The target was a protein tyrosine phosphatase from an Acidobacteriota bacterium.

Target sequence: MEDPAREHILFVCTANVDRSRTAEDLYRDDPRFEVRSAGTAPFAKNPLTRELLQWADRVFVMCEKEDRHHTLIKLRFPDTDRPVVDLDVEDRWPRGDPELVRRVLRSLRPYLGAPRQKGDRRH

Starting minibinder sequence: MKETTVRLRKDPKSDEYLVKINDIVQPVTKRSFRNLIKILREKLGPKVSDVNVKIKVKDGKVELIEQ

Folding the sequences together gives this model.
Amino acid sequence: MEDPAREHILFVCTANVDRSRTAEDLYRDDPRFEVRSAGTAPFAKNPLTRELLQWADRVFVMCEKEDRHHTLIKLRFPDTDRPVVDLDVEDRWPRGDPELVRRVLRSLRPYLGAPRQKGDRRH
Amino acid sequence: MKETTVRLRKDPKSDEYLVKINDIVQPVTKRSFRNLIKILREKLGPKVSDVNVKIKVKDGKVELIEQ
């Protein structure tokens, strides 16, 4: 449990079925990060909680424009102050869909770079 | 122990899908609505309405209130 060298990343969508799960899948083996995903719906696959928000160093929401993810976090957890970044990835594709993967990677690249694998030497 | 009331509703006259979480109304995509109904059917059985359903959520557990 205790690996303070890894940055904690939380990906958030609505139901936690497709978009946030895809983001979690892509970075799961990256040695820079410990990643989790959640959903804003109270009965999502993994519901967003105050504990998850406190665990995260950065929070990436999938789409404020369409889903109001950031607004919902502020309304439901008004006393949390974690940095939240909106990726603007619309709810169009199932988990693991190549187009969803491409869009998630493109949106995350300025923040996390490309996913790395365990033992990746960058050479 | 915090309880949350959730209503999922499809507007019969438009292509709008809504989720009301306590007092907060959120429009949702058709895809997100379908995923949420699918989750409810997994927890509560296949007869959960995909038009109008009200539930209570407490400690991750879901109870059907009306449909």

All structures and mutational effects described here were predicted by computation, and none was measured in an experiment.

The first trial introduced R31Y into the binder's helix, where the arginine formed a salt bridge with target D18 and lay against D91, R92, W93 and P94. Predicted affinity decreased, and the starting design remained the running best. The tyrosine reached only D91 and R92, and binder T29 lost its hydrogen bond to target D91. The loss of these polar interactions may have contributed.

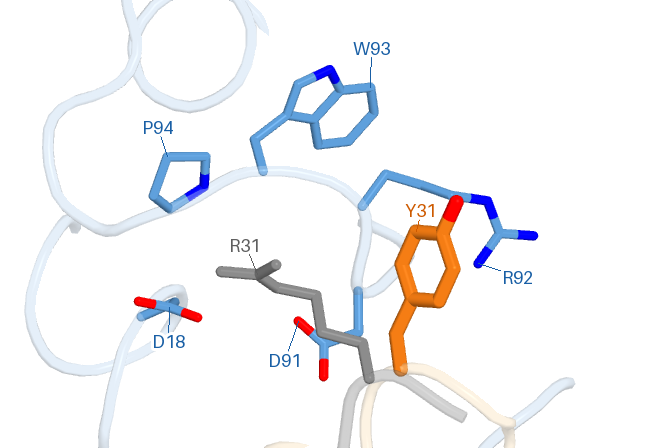
R31Y beside target D18, D91, R92, W93 and P94, with the old side chain gray, the new one orange and target residues blue. Throughout, dashed lines are the polar contacts of just the one model drawn; only those that persist from model to model count as bonds in the text.

Trial 2 made I55L in the binder's fourth strand, at a residue touching target F43. The mutation was predicted to be neutral and was not kept. Leucine also touched F43, suggesting that either aliphatic isomer could serve beside this ring.

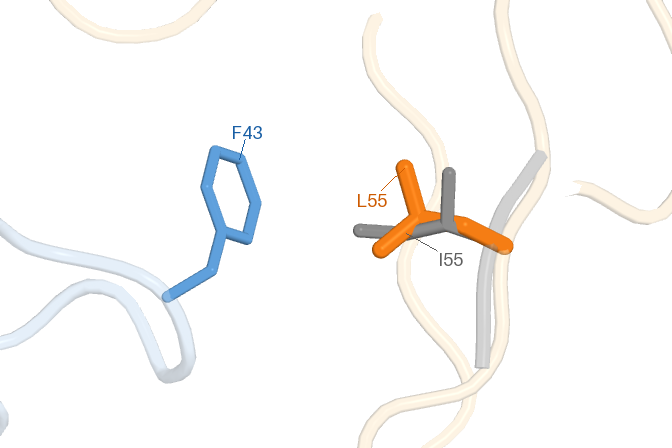
I55L next to target F43.

In trial 3, Q26V replaced a third-strand glutamine that hydrogen-bonded to the backbone of target D67 and contacted L72. Computed binding went up, and this variant became the running best. Valine gave up the hydrogen bond but rested against target R68 and L72, while binder I21 gained contact with target R76. A compact, β-branched side chain probably suited both the strand and the nonpolar surface around L72.

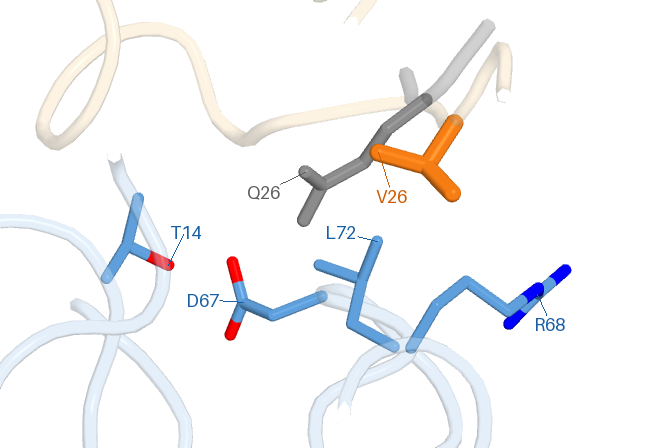
Q26V with target T14, D67, R68 and L72.

Trial 4 tested N35D in the helix, where the asparagine touched target V17 and hydrogen-bonded to D18. The change was predicted to be strongly deleterious and was discarded. Aspartate kept neither interaction and sat close to the negative charge of target D91; the salt bridge between binder R31 and target D18 also disappeared. Repulsion within this acidic patch was the likely cause.

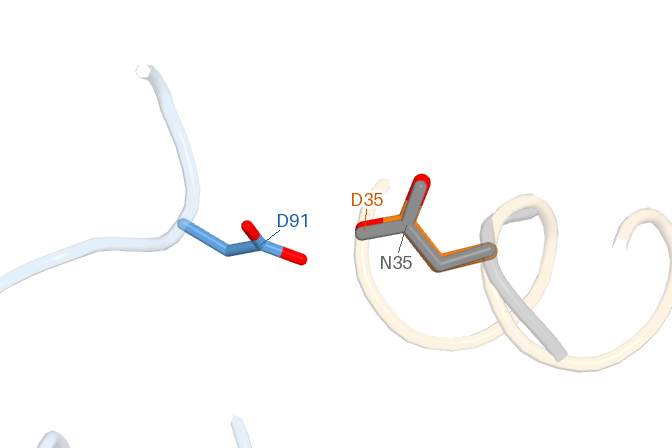
N35D near target D91, with the old binder superimposed on the new pose.

Trial 5 placed E42Y at a helix position with no consistent target contact. Predicted affinity was essentially unchanged, so glutamate was retained. Tyrosine did not engage the target either. Elsewhere, binder P27 gained a backbone hydrogen bond to target R68, while binder V6 and L8 lost contact with target F43; such shifts may have offset one another.

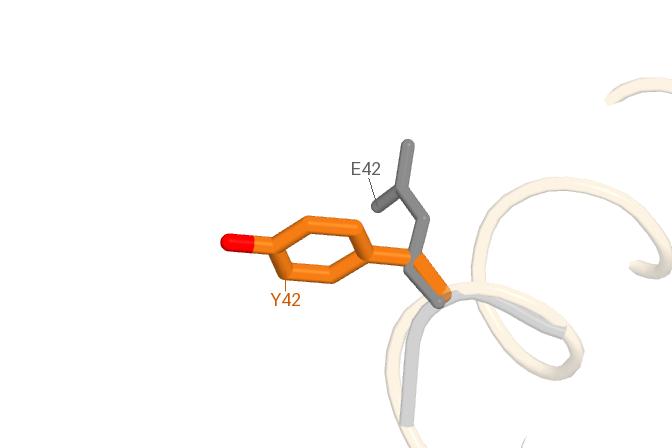
E42Y, with the old binder superimposed on the new pose and no target residue near enough to show.

In trial 6, R31A removed a side chain that, in the running best, formed salt bridges with target D18 and D91, hydrogen-bonded to the W93 backbone and lay along D91 to P94. This was predicted to weaken binding, and the arginine stayed. Alanine touched only D91, presumably because a methyl group could neither span the loop nor pair with the carboxylates.

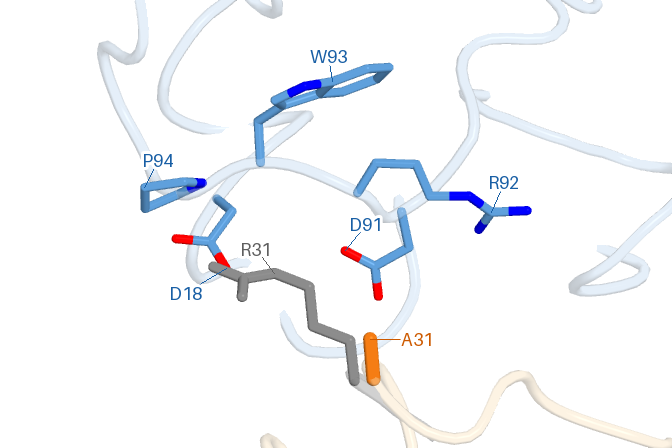
R31A with target D18, D91, R92, W93 and P94.

Trial 7 made I39L at a helix residue contacting target F43 and A44. Computed binding held level, and the mutation was not adopted. Leucine kept F43 and exchanged A44 for A15, with mixed gains and losses elsewhere. This nonpolar patch appeared to accept either shape.

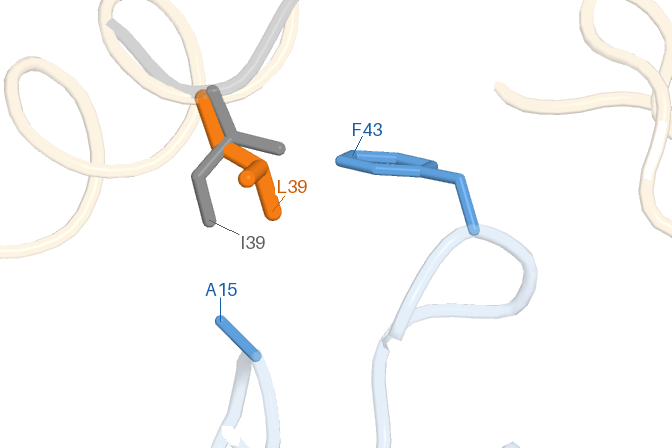
I39L near target A15 and F43, with the old binder superimposed on the new pose.

Trial 8 repeated R31Y, now in the Q26V background, again replacing the arginine that linked target D18 to the D91–P94 loop. This time the mutation was predicted to be neutral, and the running best stood. Tyrosine touched only target R92. New backbone hydrogen bonds from binder P27 and T29 to target R68 and E66, respectively, may have compensated, although other contacts were lost and the difference from the first trial was not clearly explained.

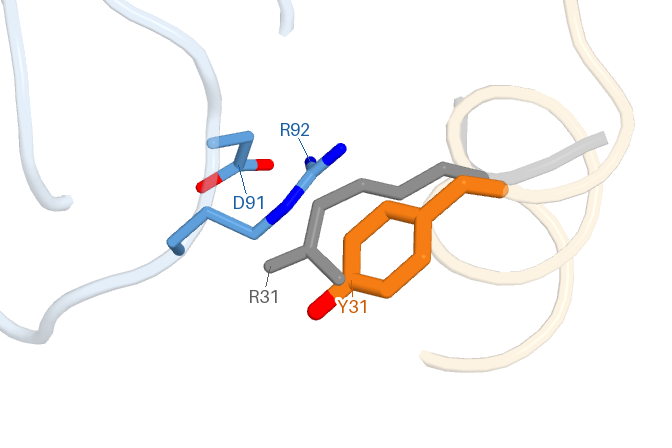
R31Y near target D91 and R92, with the old binder superimposed on the new pose.

Trial 9 exchanged the same salt-bridging arginine for a short amide, through R31N. Predicted affinity stayed about the same, and arginine was kept. Asparagine no longer reached target R92, W93 or P94, but hydrogen-bonded to both D18 and D91. Set against alanine, this suggested that a neutral hydrogen-bond donor could stand in for the positive charge.

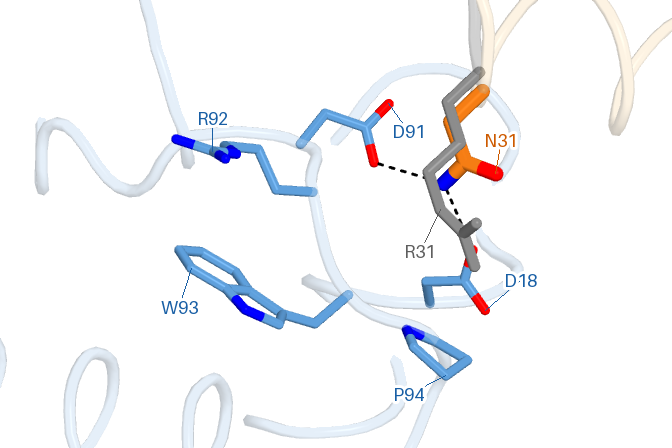
R31N with target D18, D91, R92, W93 and P94.

In trial 10, V28G removed a binder loop side chain that only grazed target T14, E66 and D67. Computed binding went down sharply, and the variant was dropped. Glycine made no lasting contact, and the surrounding interface rearranged: binder I21 left target P42 and R76 for L72, and binder L8 lost target F43. The valine's own contacts hardly explained so large an effect; it may instead have held the loop in a shape that flexible glycine could not maintain.

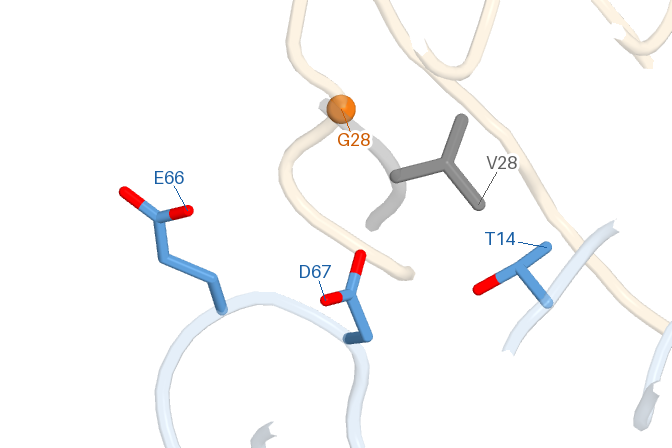
V28G with target T14, E66 and D67.

Trial 11 introduced V19I in the second strand, where the valine had no consistent contact with the target. Predicted affinity increased, and the design carrying V19I/Q26V became the running best. Isoleucine reached target A41. Its extra carbon probably filled a small gap at the interface while preserving the β-branching that favors a strand.

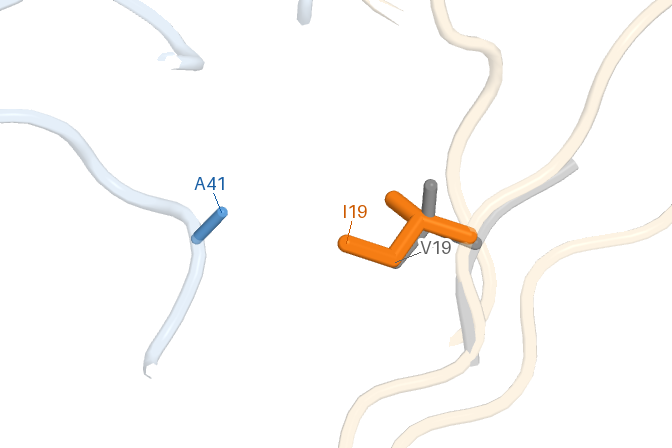
V19I next to target A41.

Trial 12 tested L40Y at a helix leucine resting against target F43. The mutation was predicted to weaken binding greatly and was rejected. Tyrosine still touched F43, but neighboring binder I39 no longer did. The larger, rigid ring may have crowded the aliphatic cluster around this target residue.

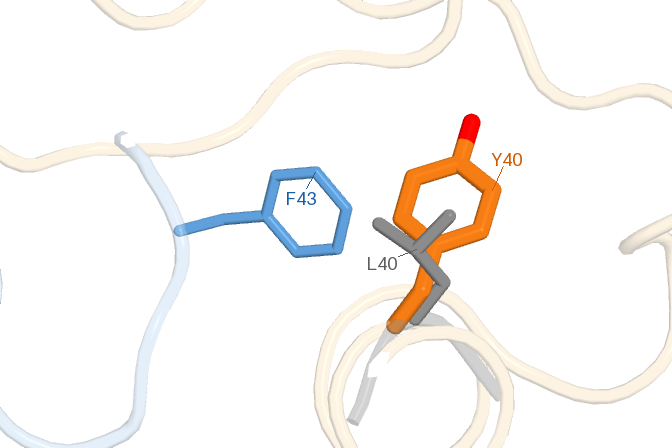
L40Y next to target F43.

In trial 13, P27K replaced a third-strand proline that contacted target R68. Computed binding went down, so proline was retained. Lysine lost that contact and merely brushed target E66. It probably gave up the proline's packing and backbone restraint without forming a useful ion pair.

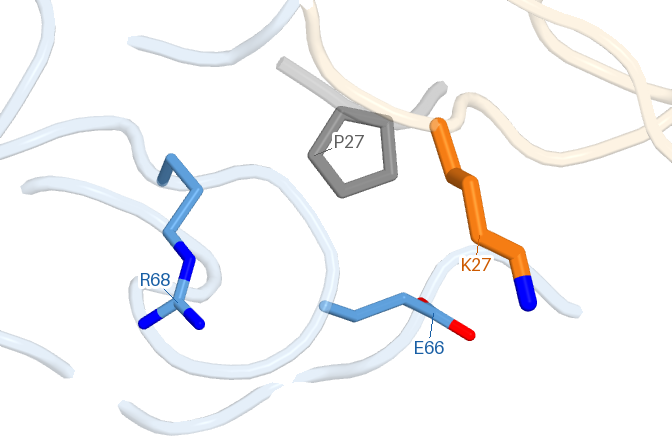
P27K with target E66 and R68.

Trial 14 made N35I at the helix asparagine that touched target V17 and hydrogen-bonded to D18. The change was predicted to be neutral and was not carried forward. Isoleucine lost the hydrogen bond but lay against target A15 and V17, so nonpolar packing apparently made up the difference. The large predicted penalty for N35D therefore seemed to reflect the added charge more than the missing hydrogen bond.

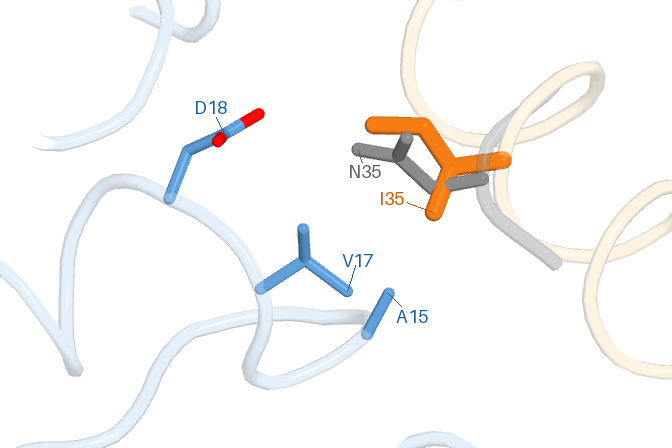
N35I with target A15, V17 and D18.

Trial 15 introduced L40F at the helix leucine adjoining target F43. Predicted affinity decreased steeply, and leucine stayed. The new ring contacted F43, but binder V57 lost its own contact with that residue. Because phenylalanine and tyrosine fared alike, aromatic bulk was a likelier cause than the tyrosine hydroxyl.

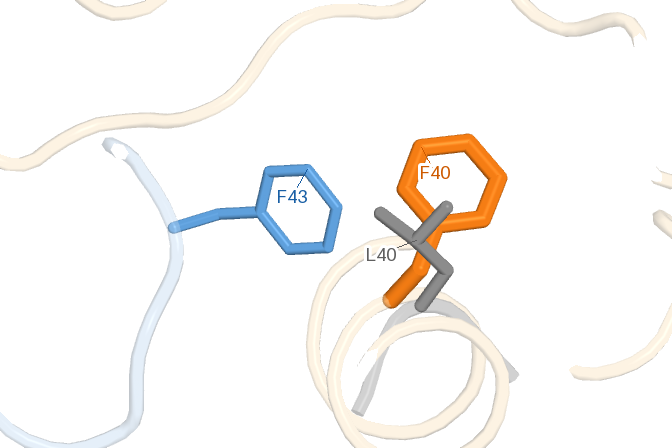
L40F next to target F43.

In trial 16, V6A shortened a first-strand residue touching target P42 and F43. Computed binding changed little, leaving the running best in place. Alanine kept both contacts, although binder V57 lost touch with F43. This position seemed to tolerate a smaller nonpolar side chain.

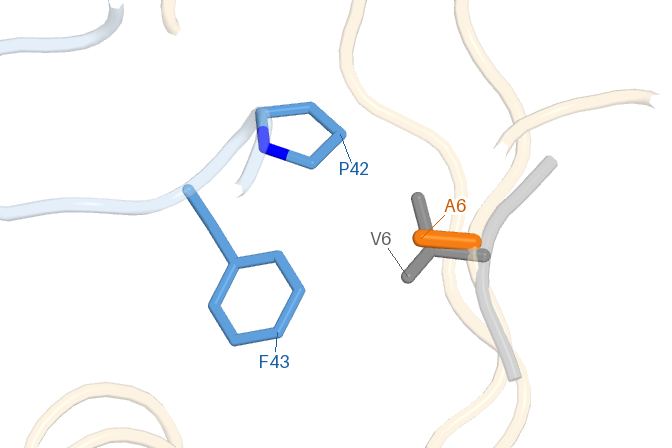
V6A with target P42 and F43.

The best design overall carried V19I/Q26V. Its predicted binding was far stronger than that of the starting design, and its interface was modelled with confidence.

Final sequence: MKETTVRLRKDPKSDEYLIKINDIVVPVTKRSFRNLIKILREKLGPKVSDVNVKIKVKDGKVELIEQ

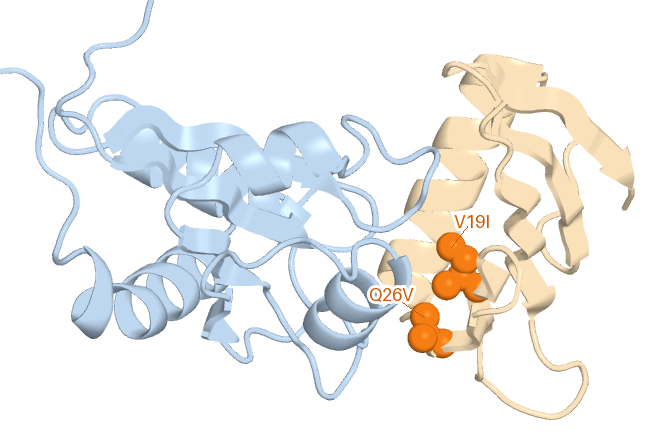
The final complex, with the target pale blue, the binder pale orange and the V19I/Q26V side chains as orange spheres.

Overall, the predictions favored a binder that surrounded target A41, P42 and F43 with aliphatic side chains, supplied by binder V6, L8, I19, I21, L36, I39, L40, I55 and V57. Isoleucine was preferred to valine at binder position 19, while positions 6, 39 and 55 tolerated modest aliphatic changes. Facing target R68 and L72, the favored binder residues were valine at 26 and proline at 27, with the adjacent V28 probably supporting the loop.

Around target D18 and D91, the favored design offered hydrogen-bond donors or positive charge through binder T29, R31, S32 and N35, although asparagine was tolerated at 31 and isoleucine at 35. The predictions argued most strongly against an acidic residue at binder position 35, glycine at 28 and aromatic rings at 40. They also disfavored lysine at 27, alanine at 31 and, less consistently, tyrosine at 31.